A tyrosine on one of the target's strands, offering both an aromatic ring and a hydrogen-bonding hydroxyl, stood out in a site built from strands, loops and a neighbouring helix. The target was a DUF3601 domain-containing protein from Paraflavisolibacter caeni, and the binder was a helical minibinder of 91 residues. All structures and binding effects described here, however plausible, were computed rather than measured.

Target sequence: MTLHHFKALAQDKQRRALLQRGAFVADRTTDAFCVYLFQIDKFYVEIFFIRESDEIVWIKSFECVDELEPYLTNINISSLLN

Starting binder sequence: SSPKTQRQRSHGFQMAALALRLVDGEDNEETRRDVAKLRASLSDEEKEVFDKVLKAAKSPNYSEEILDAFRPYNKKVGLMPVYNFLVLVFN

Computed backbone of the complex, before any changes:
Amino acid sequence: MTLHHFKALAQDKQRRALLQRGAFVADRTTDAFCVYLFQIDKFYVEIFFIRESDEIVWIKSFECVDELEPYLTNINISSLLN
Amino acid sequence: SSPKTQRQRSHGFQMAALALRLVDGEDNEETRRDVAKLRASLSDEEKEVFDKVLKAAKSPNYSEEILDAFRPYNKKVGLMPVYNFLVLVFN
């Protein structure tokens, strides 16, 4: 599937597609969020959970490698850049 | 998170992905191969979870049974995000 195809899905379809087709790569924590990074085909998807809560989730999808910068200290990230 | 925690999350998300493929009727050679490959890489504790998840995926009440299979492991840092994401997918 392409990034454009994924972005065109309704939110519930995005969640299901992400869980079924996403390969978990890494996670990160910000002041506000716990963020989980997945790869689908040639693009990436982040799912955001509010920190210290299991509420509100949203999904960010991208294909630009620059968006991987927050993860560069993670040992799994080297496979993404090759 | 730690390399151990990320590995546990990777395994947990792979378990959930394969369970949903089975729920959607994708019980084919590719899915069976992926199930066997994942199971071979799991610890004994992870194999126990995975076997419960696979059984639950075949149930008419799969959503509740898949969540029940993960629930005892929610307090393990590696699997809580898997449980939470499944709740969102099933609701």

The binder initially engaged the site mainly through helices 1 and 5. Its Arg9 and Pro81 lay against that tyrosine, target Tyr36, while its Phe13, Ala16, Leu20, Phe85, Leu86 and Val89 gathered around target Leu19. Salt bridges joined binder Arg9 to target Asp27 and binder Asp24 to target Arg16. Each trial altered the working design, the highest-ranked binder at that point, and was compared with it.

## Trial 1: Positions 24, 85 and 88

The combination of Asp24Tyr, Phe85Val and Leu88Glu ranked far worse and was discarded. Binder Asp24 had paired with target Arg16 and hydrogen-bonded to Gln20. Binder Phe85 had rested on target Arg15, Leu18, Leu19 and Ile47, and binder Leu88 on target Phe49 and Val57. The variant could not be placed reliably, so its contacts were unknown. Removing a charge pair, shrinking a nonpolar side chain and bringing a carboxylate to a hydrophobic surface could each have contributed.

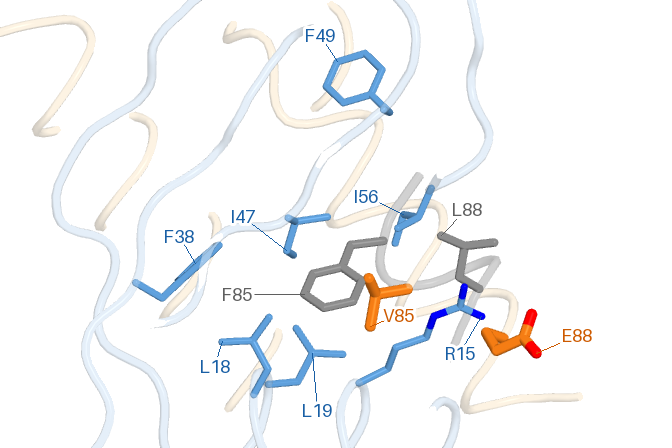
Phe85Val and Leu88Glu near target Arg15, Leu18, Leu19, Ile47 and Phe49, with old side chains gray, new ones orange and target residues blue. Dashes in these pictures mark polar contacts in a single prediction; the text goes by what most predictions agree on, which may be fewer bonds.

## Trial 2: Position 89

Val89Phe was predicted to weaken binding greatly, and valine was retained. The phenylalanine in helix 5 met the same target residues as the valine: Arg15, Arg16 and Leu19. However, binder Phe13 and Leu86 parted from target Leu19, and binder Ala17 from target Gln20. The ring probably needed more room than was available and displaced its neighbours.

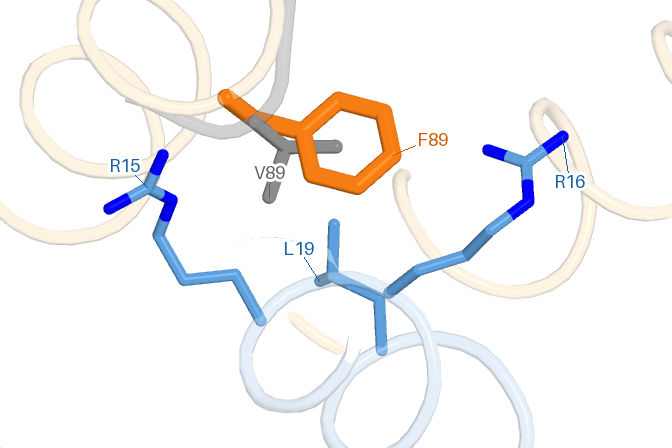
Val89Phe beside target Arg15, Arg16 and Leu19.

## Trial 3: Positions 6, 77 and 81

Together, Gln6Arg, Val77Leu and Pro81Arg ranked far better, and all three entered the working design. In helix 5, Pro81 had touched only target Tyr36. Arg81 extended along target Cys34, Tyr36, Phe49 and Asp54, with a hydrogen bond to Tyr36 and a salt bridge to Asp54. Arginine suits such a surface because it can lie against aromatic rings while its charged tip reaches a carboxylate.

Binder Arg6 settled against target Phe24, which the glutamine had only grazed, and position 77 in helix 4 had no lasting target contact with either side chain. Among other shifts, binder Asn84 gained a hydrogen bond to the backbone of target Asp54, and binder Phe13 exchanged target Leu19 and Phe24 for Tyr36. The contacts made Arg81 a plausible contributor, but this trial did not separate the substitutions.

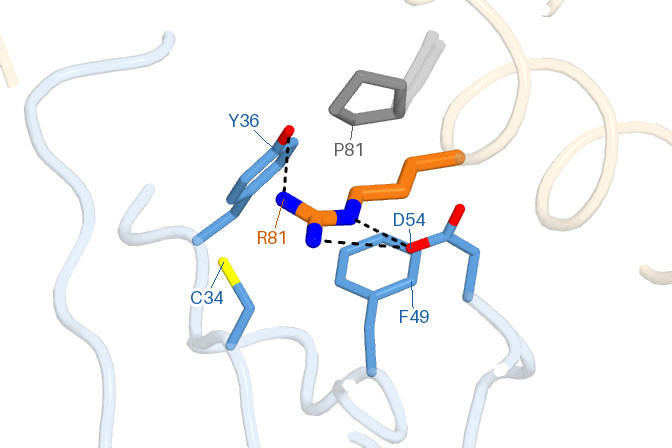
Pro81Arg with target Cys34, Tyr36, Phe49 and Asp54.

## Trial 4: Position 9

Arg9Ile was predicted to strengthen binding and was carried forward. The isoleucine in helix 1 stayed against target Phe24 and Tyr36 but gave up the arginine's salt bridge to target Asp27. A compact hydrocarbon apparently suited these rings well enough to outweigh that loss, perhaps because salt bridges open to water often contribute little.

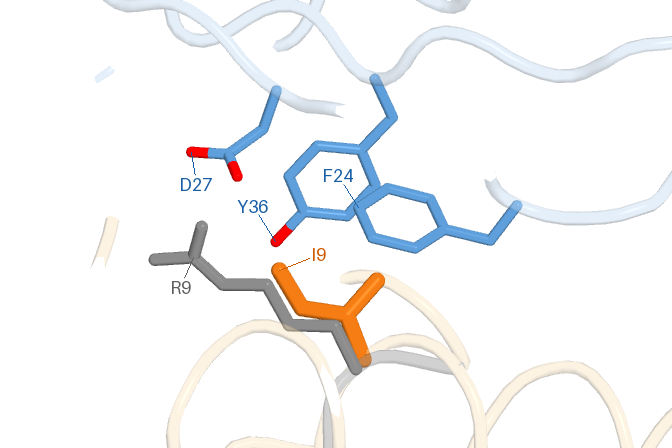
Arg9Ile near target Phe24, Asp27 and Tyr36.

## Trial 5: Position 86

With Leu86Arg, the binder ranked far worse, so leucine stayed. This helix 5 residue had only brushed target Leu19, and the arginine found no stable partner. Binder Phe13 lost target Tyr36 and Ile47, and binder Met80 lost target Asp54. The effect therefore seemed indirect, possibly a disturbance of the binder's own packing.

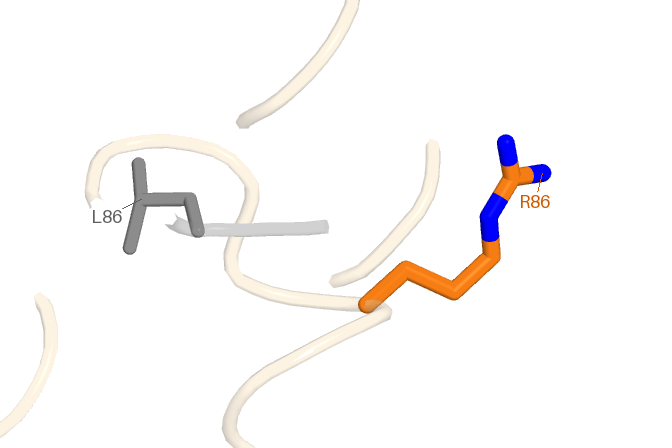
Leu86Arg, with the old binder overlaid on the new pose and no target residue near enough to draw.

## Trial 6: Position 85

Phe85Tyr left the ranking essentially unchanged and was not adopted. The tyrosine preserved the ring's contacts with target Arg15, Leu18, Ile47 and Ile56 and added a hydrogen bond to the Arg15 backbone, while binder Leu20 slipped from target Gln20. The new bond may have done little more than repay the cost of taking a hydroxyl out of water.

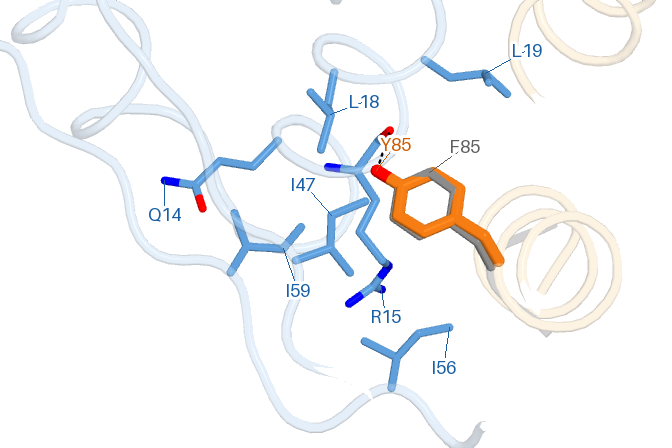
Phe85Tyr among target Arg15, Leu18, Leu19, Ile47 and Ile56.

## Trial 7: Positions 28, 40 and 69

Asn28Asp, Ala40Ser and Ala69Val were jointly predicted to weaken binding sharply and were dropped. These positions, in a loop, helix 2 and helix 4 respectively, had no persistent contact with the target before or after. Binder Ile9 left target Phe24, although binder Arg6 gained a salt bridge to target Asp27 and binder Phe85 reached target Leu19. The contacts did not explain so large a decline.

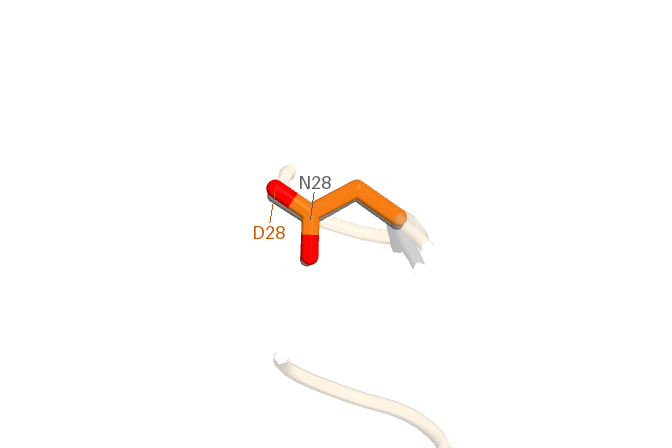
Asn28Asp, with the old binder superimposed on the new pose and no target residue within drawing range.

## Trial 8: Positions 9, 17 and 24

A variant carrying Ile9Glu, Ala17Ser and Asp24Arg, all in helix 1, ranked far worse and was set aside. Binder Glu9 hydrogen-bonded to target Tyr36 but no longer covered Phe24. Binder Ser17 stayed on target Leu19 and added hydrogen bonds to the backbone of Leu19 and Gly22. The charge reversal at binder position 24 removed the salt bridge to target Arg16 and placed a positive charge near target Arg21. Repulsion and lost nonpolar contact plausibly outweighed the new bonds, though neither was tested alone.

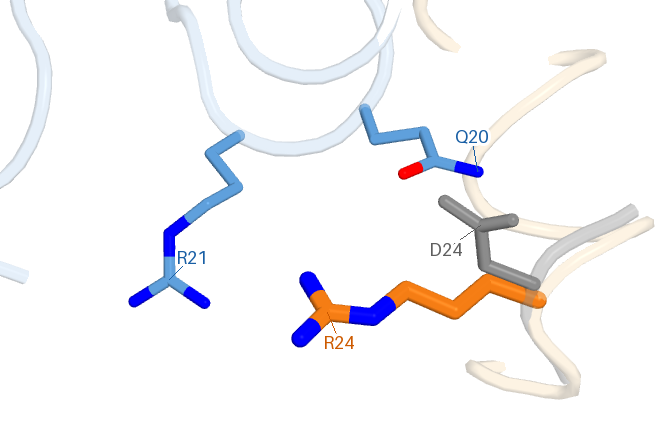
Asp24Arg near target Gln20 and Arg21, with the old binder overlaid on the new pose.

## Trial 9: Position 81

Arg81Phe ranked worse, and the working design kept its arginine. The phenylalanine lay among target Tyr36, Phe38, Ile47 and Phe49, but could form neither the hydrogen bond to Tyr36 nor the salt bridge to Asp54. Binder Phe13 also moved from target Tyr36 and Ile47 to Leu19. This single substitution suggested that nonpolar contact alone could not replace the arginine's polar interactions.

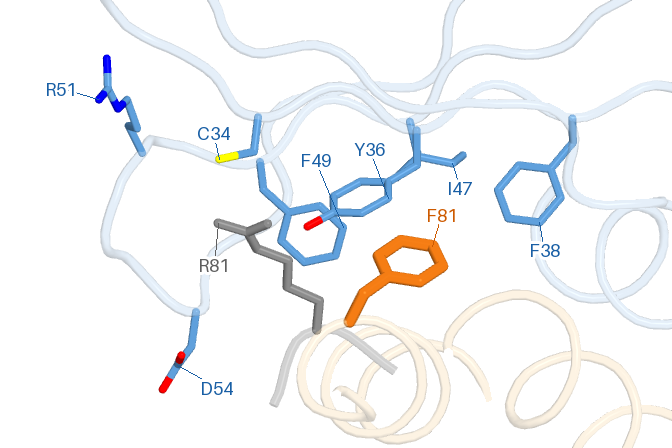
Arg81Phe with target Tyr36, Phe38, Ile47, Phe49 and Asp54.

## Trial 10: Positions 20, 24 and 85

Combining Leu20Ile, Asp24Glu and Phe85Val was predicted to weaken binding, and none was kept. Binder Glu24 reproduced the aspartate's bonds to target Arg16 and Gln20, whereas binder Ile20 lost the leucine's contact with target Arg16. Binder Val85 held target Ile56 but traded Arg15, Leu18 and Ile47 for Leu19 and Phe49. The shorter reach of the beta-branched residues at positions 20 and 85 was a possible cause, but their effects could not be separated.

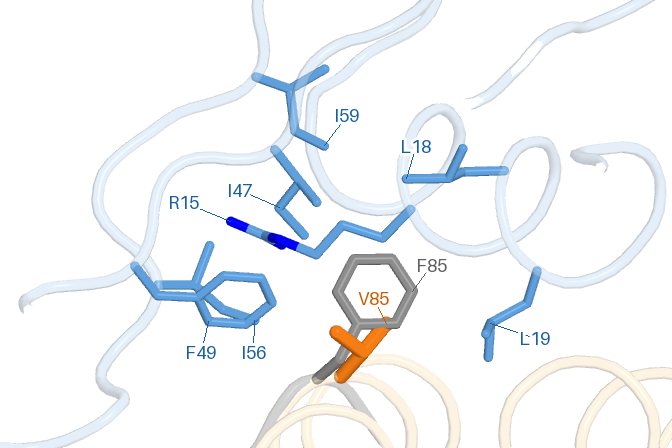
Phe85Val among target Arg15, Leu18, Leu19, Ile47, Phe49 and Ile56.

## Trial 11: Positions 81, 84 and 86

The helix 5 substitutions Arg81Glu, Asn84Lys and Leu86Tyr ranked worse as a group and were rejected. Binder Glu81 still hydrogen-bonded to target Tyr36 and touched Phe49, but lost Cys34 and Asp54. Binder Lys84 formed a salt bridge with target Asp54 in place of the asparagine's bond to its backbone, and binder Tyr86 did not engage the target consistently. Supplying the positive charge from another position was apparently not enough in this combination.

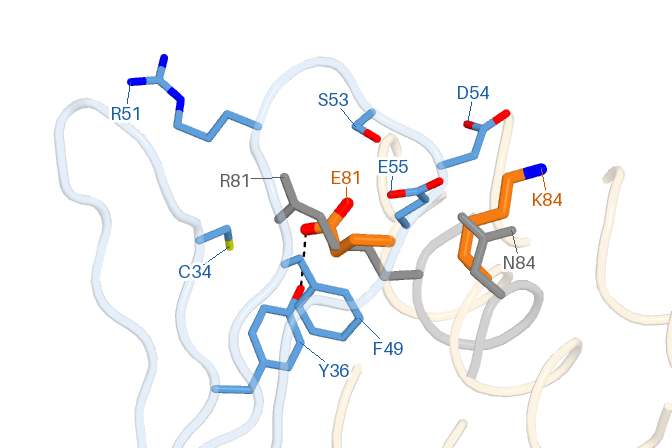
Arg81Glu and Asn84Lys near target Cys34, Tyr36, Phe49 and Asp54.

## Trial 12: Positions 1, 13 and 23

For Ser1Val, Phe13Tyr and Val23Ala, the prediction was weaker binding, and the working design stood. Binder Val1 still hydrogen-bonded to target Asp27, through backbone, and binder position 23 remained out of steady contact. Binder Tyr13 kept target Phe38 but shifted from Tyr36 and Ile47 to Leu19, and binder Asp24 lost its hydrogen bond to target Gln20. The added hydroxyl may have fitted this largely nonpolar patch poorly, although the other substitutions could also have been responsible.

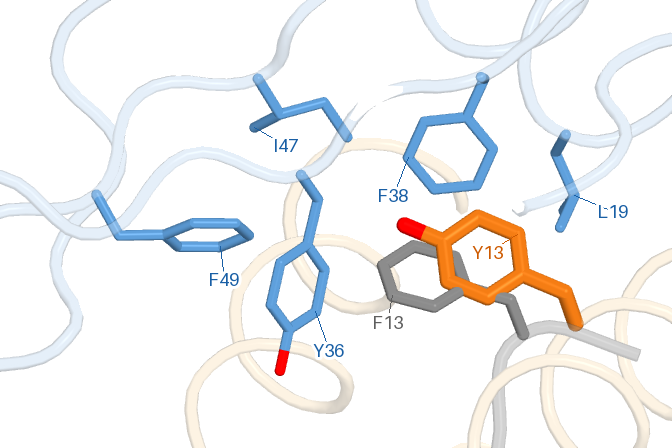
Phe13Tyr with target Leu19, Tyr36, Phe38, Ile47 and Phe49.

## Trial 13: Position 17

Ala17Gly made no clear difference to predicted binding, and alanine remained. Without its methyl group, this helix 1 residue only skimmed target Leu19 and Gln20. Binder Phe85 lost target Leu18, but binder Phe13 reached target Leu19, and backbone hydrogen bonds formed with target Gln20 and Asp27. These changes may have cancelled out.

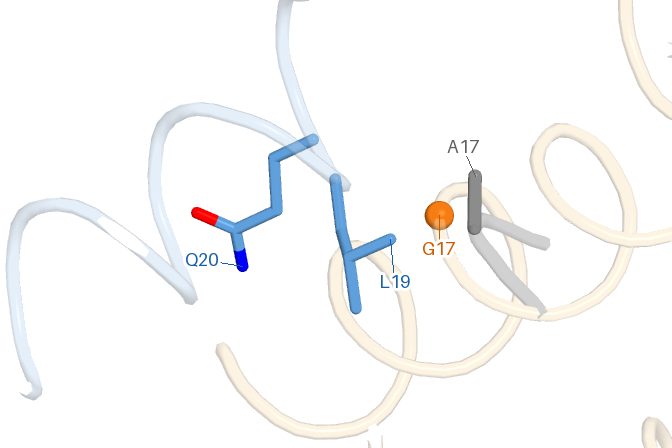
Ala17Gly beside target Leu19 and Gln20.

## Trial 14: Position 85

The Phe85Leu variant ranked about level with the working design and did not replace it. Leucine retained target Arg15, Ile47 and Ile56 and touched Leu19 instead of Leu18. Taken with the tyrosine result, this implied that the position called for sufficient hydrophobic bulk, with or without an aromatic ring.

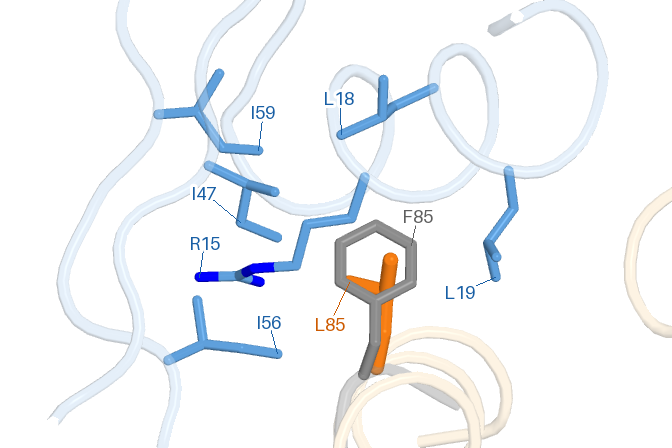
Phe85Leu among target Arg15, Leu18, Leu19, Ile47 and Ile56.

## Trial 15: Positions 6, 20 and 81

Introduced together, Arg6Tyr, Leu20Asp and Arg81Val ranked far worse and were discarded. Binder Tyr6 stayed on target Phe24 and added a hydrogen bond to Asp27, while binder Asp20 gained a salt bridge to target Arg16 and a hydrogen bond to Gln20. Binder Val81 touched only target Tyr36 and Phe49, without the arginine's polar bonds, and binder Ile9 and Phe13 both left target Tyr36. These losses, perhaps with the cost of a carboxylate against target Leu19, seemed to exceed the gains.

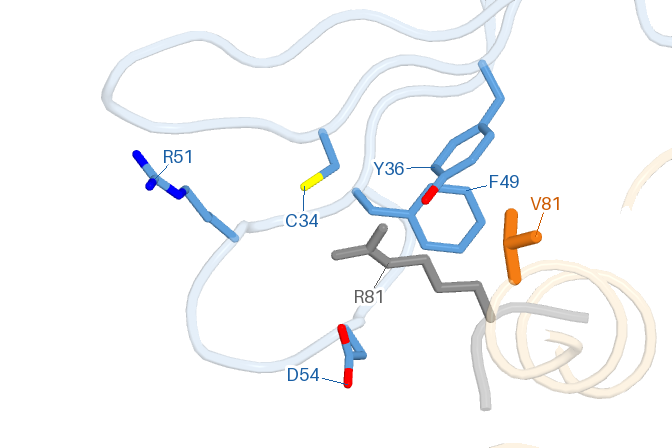
Arg81Val with target Cys34, Tyr36, Phe49, Arg51 and Asp54.

## Trial 16: Position 10

Ser10Thr was predicted to weaken binding and was not retained. The serine in helix 1 had sat against target Phe24, whereas the larger threonine made only marginal contact. Binder Ser1 gained a backbone hydrogen bond with target Asp27. The branched side chain may have fitted less well beside the ring, though the contacts offered only a partial explanation.

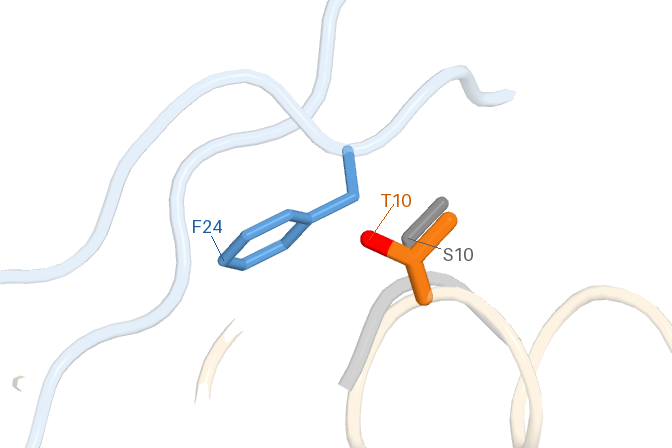
Ser10Thr beside target Phe24.

## The final design and the target's preferences

The best design overall emerged from trial 4. It carried Gln6Arg, Arg9Ile, Val77Leu and Pro81Arg, ranked far better than the starting binder, and had a confidently predicted interface.

Final binder sequence: SSPKTRRQISHGFQMAALALRLVDGEDNEETRRDVAKLRASLSDEEKEVFDKVLKAAKSPNYSEEILDAFRPYNKKLGLMRVYNFLVLVFN

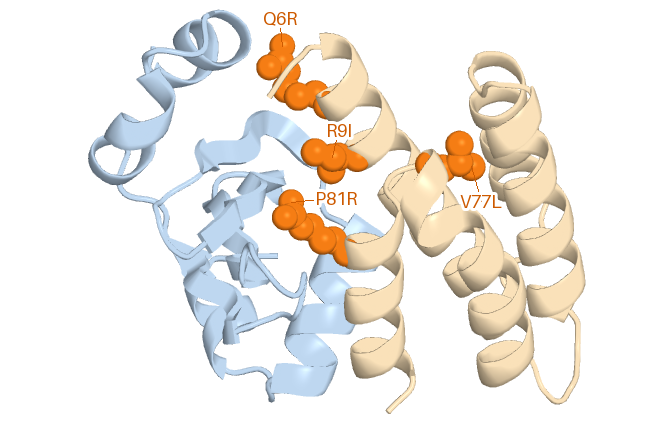
The whole final complex, with the target pale blue, the binder pale orange and the side chains that differ from the start shown as orange spheres.

The predictions favored a nonpolar binder face bordered by matched charges. On the target's strands, this meant isoleucine at binder position 9 against target Phe24 and Tyr36, a small serine at position 10, and phenylalanine at position 13 against target Tyr36, Phe38 and Ile47, although position 13 was never varied alone. Binder position 81 did best with arginine, which combined contact with the target's rings and a salt bridge to its Asp54.

Along the target's helix, the favored designs had leucine at binder position 20 and an acidic residue at position 24 facing target Arg16, both on evidence from combined substitutions. Binder position 85 accepted phenylalanine, tyrosine or leucine, position 17 accepted alanine or glycine, and position 89 preferred compact valine to phenylalanine. The predictions argued against bulk at position 89, arginine at position 86 and, less directly, a positive charge at position 24 or carboxylates on the nonpolar face. They also gave no reason to assume that an extra hydrogen bond would help, or that substitutions away from the interface would be harmless.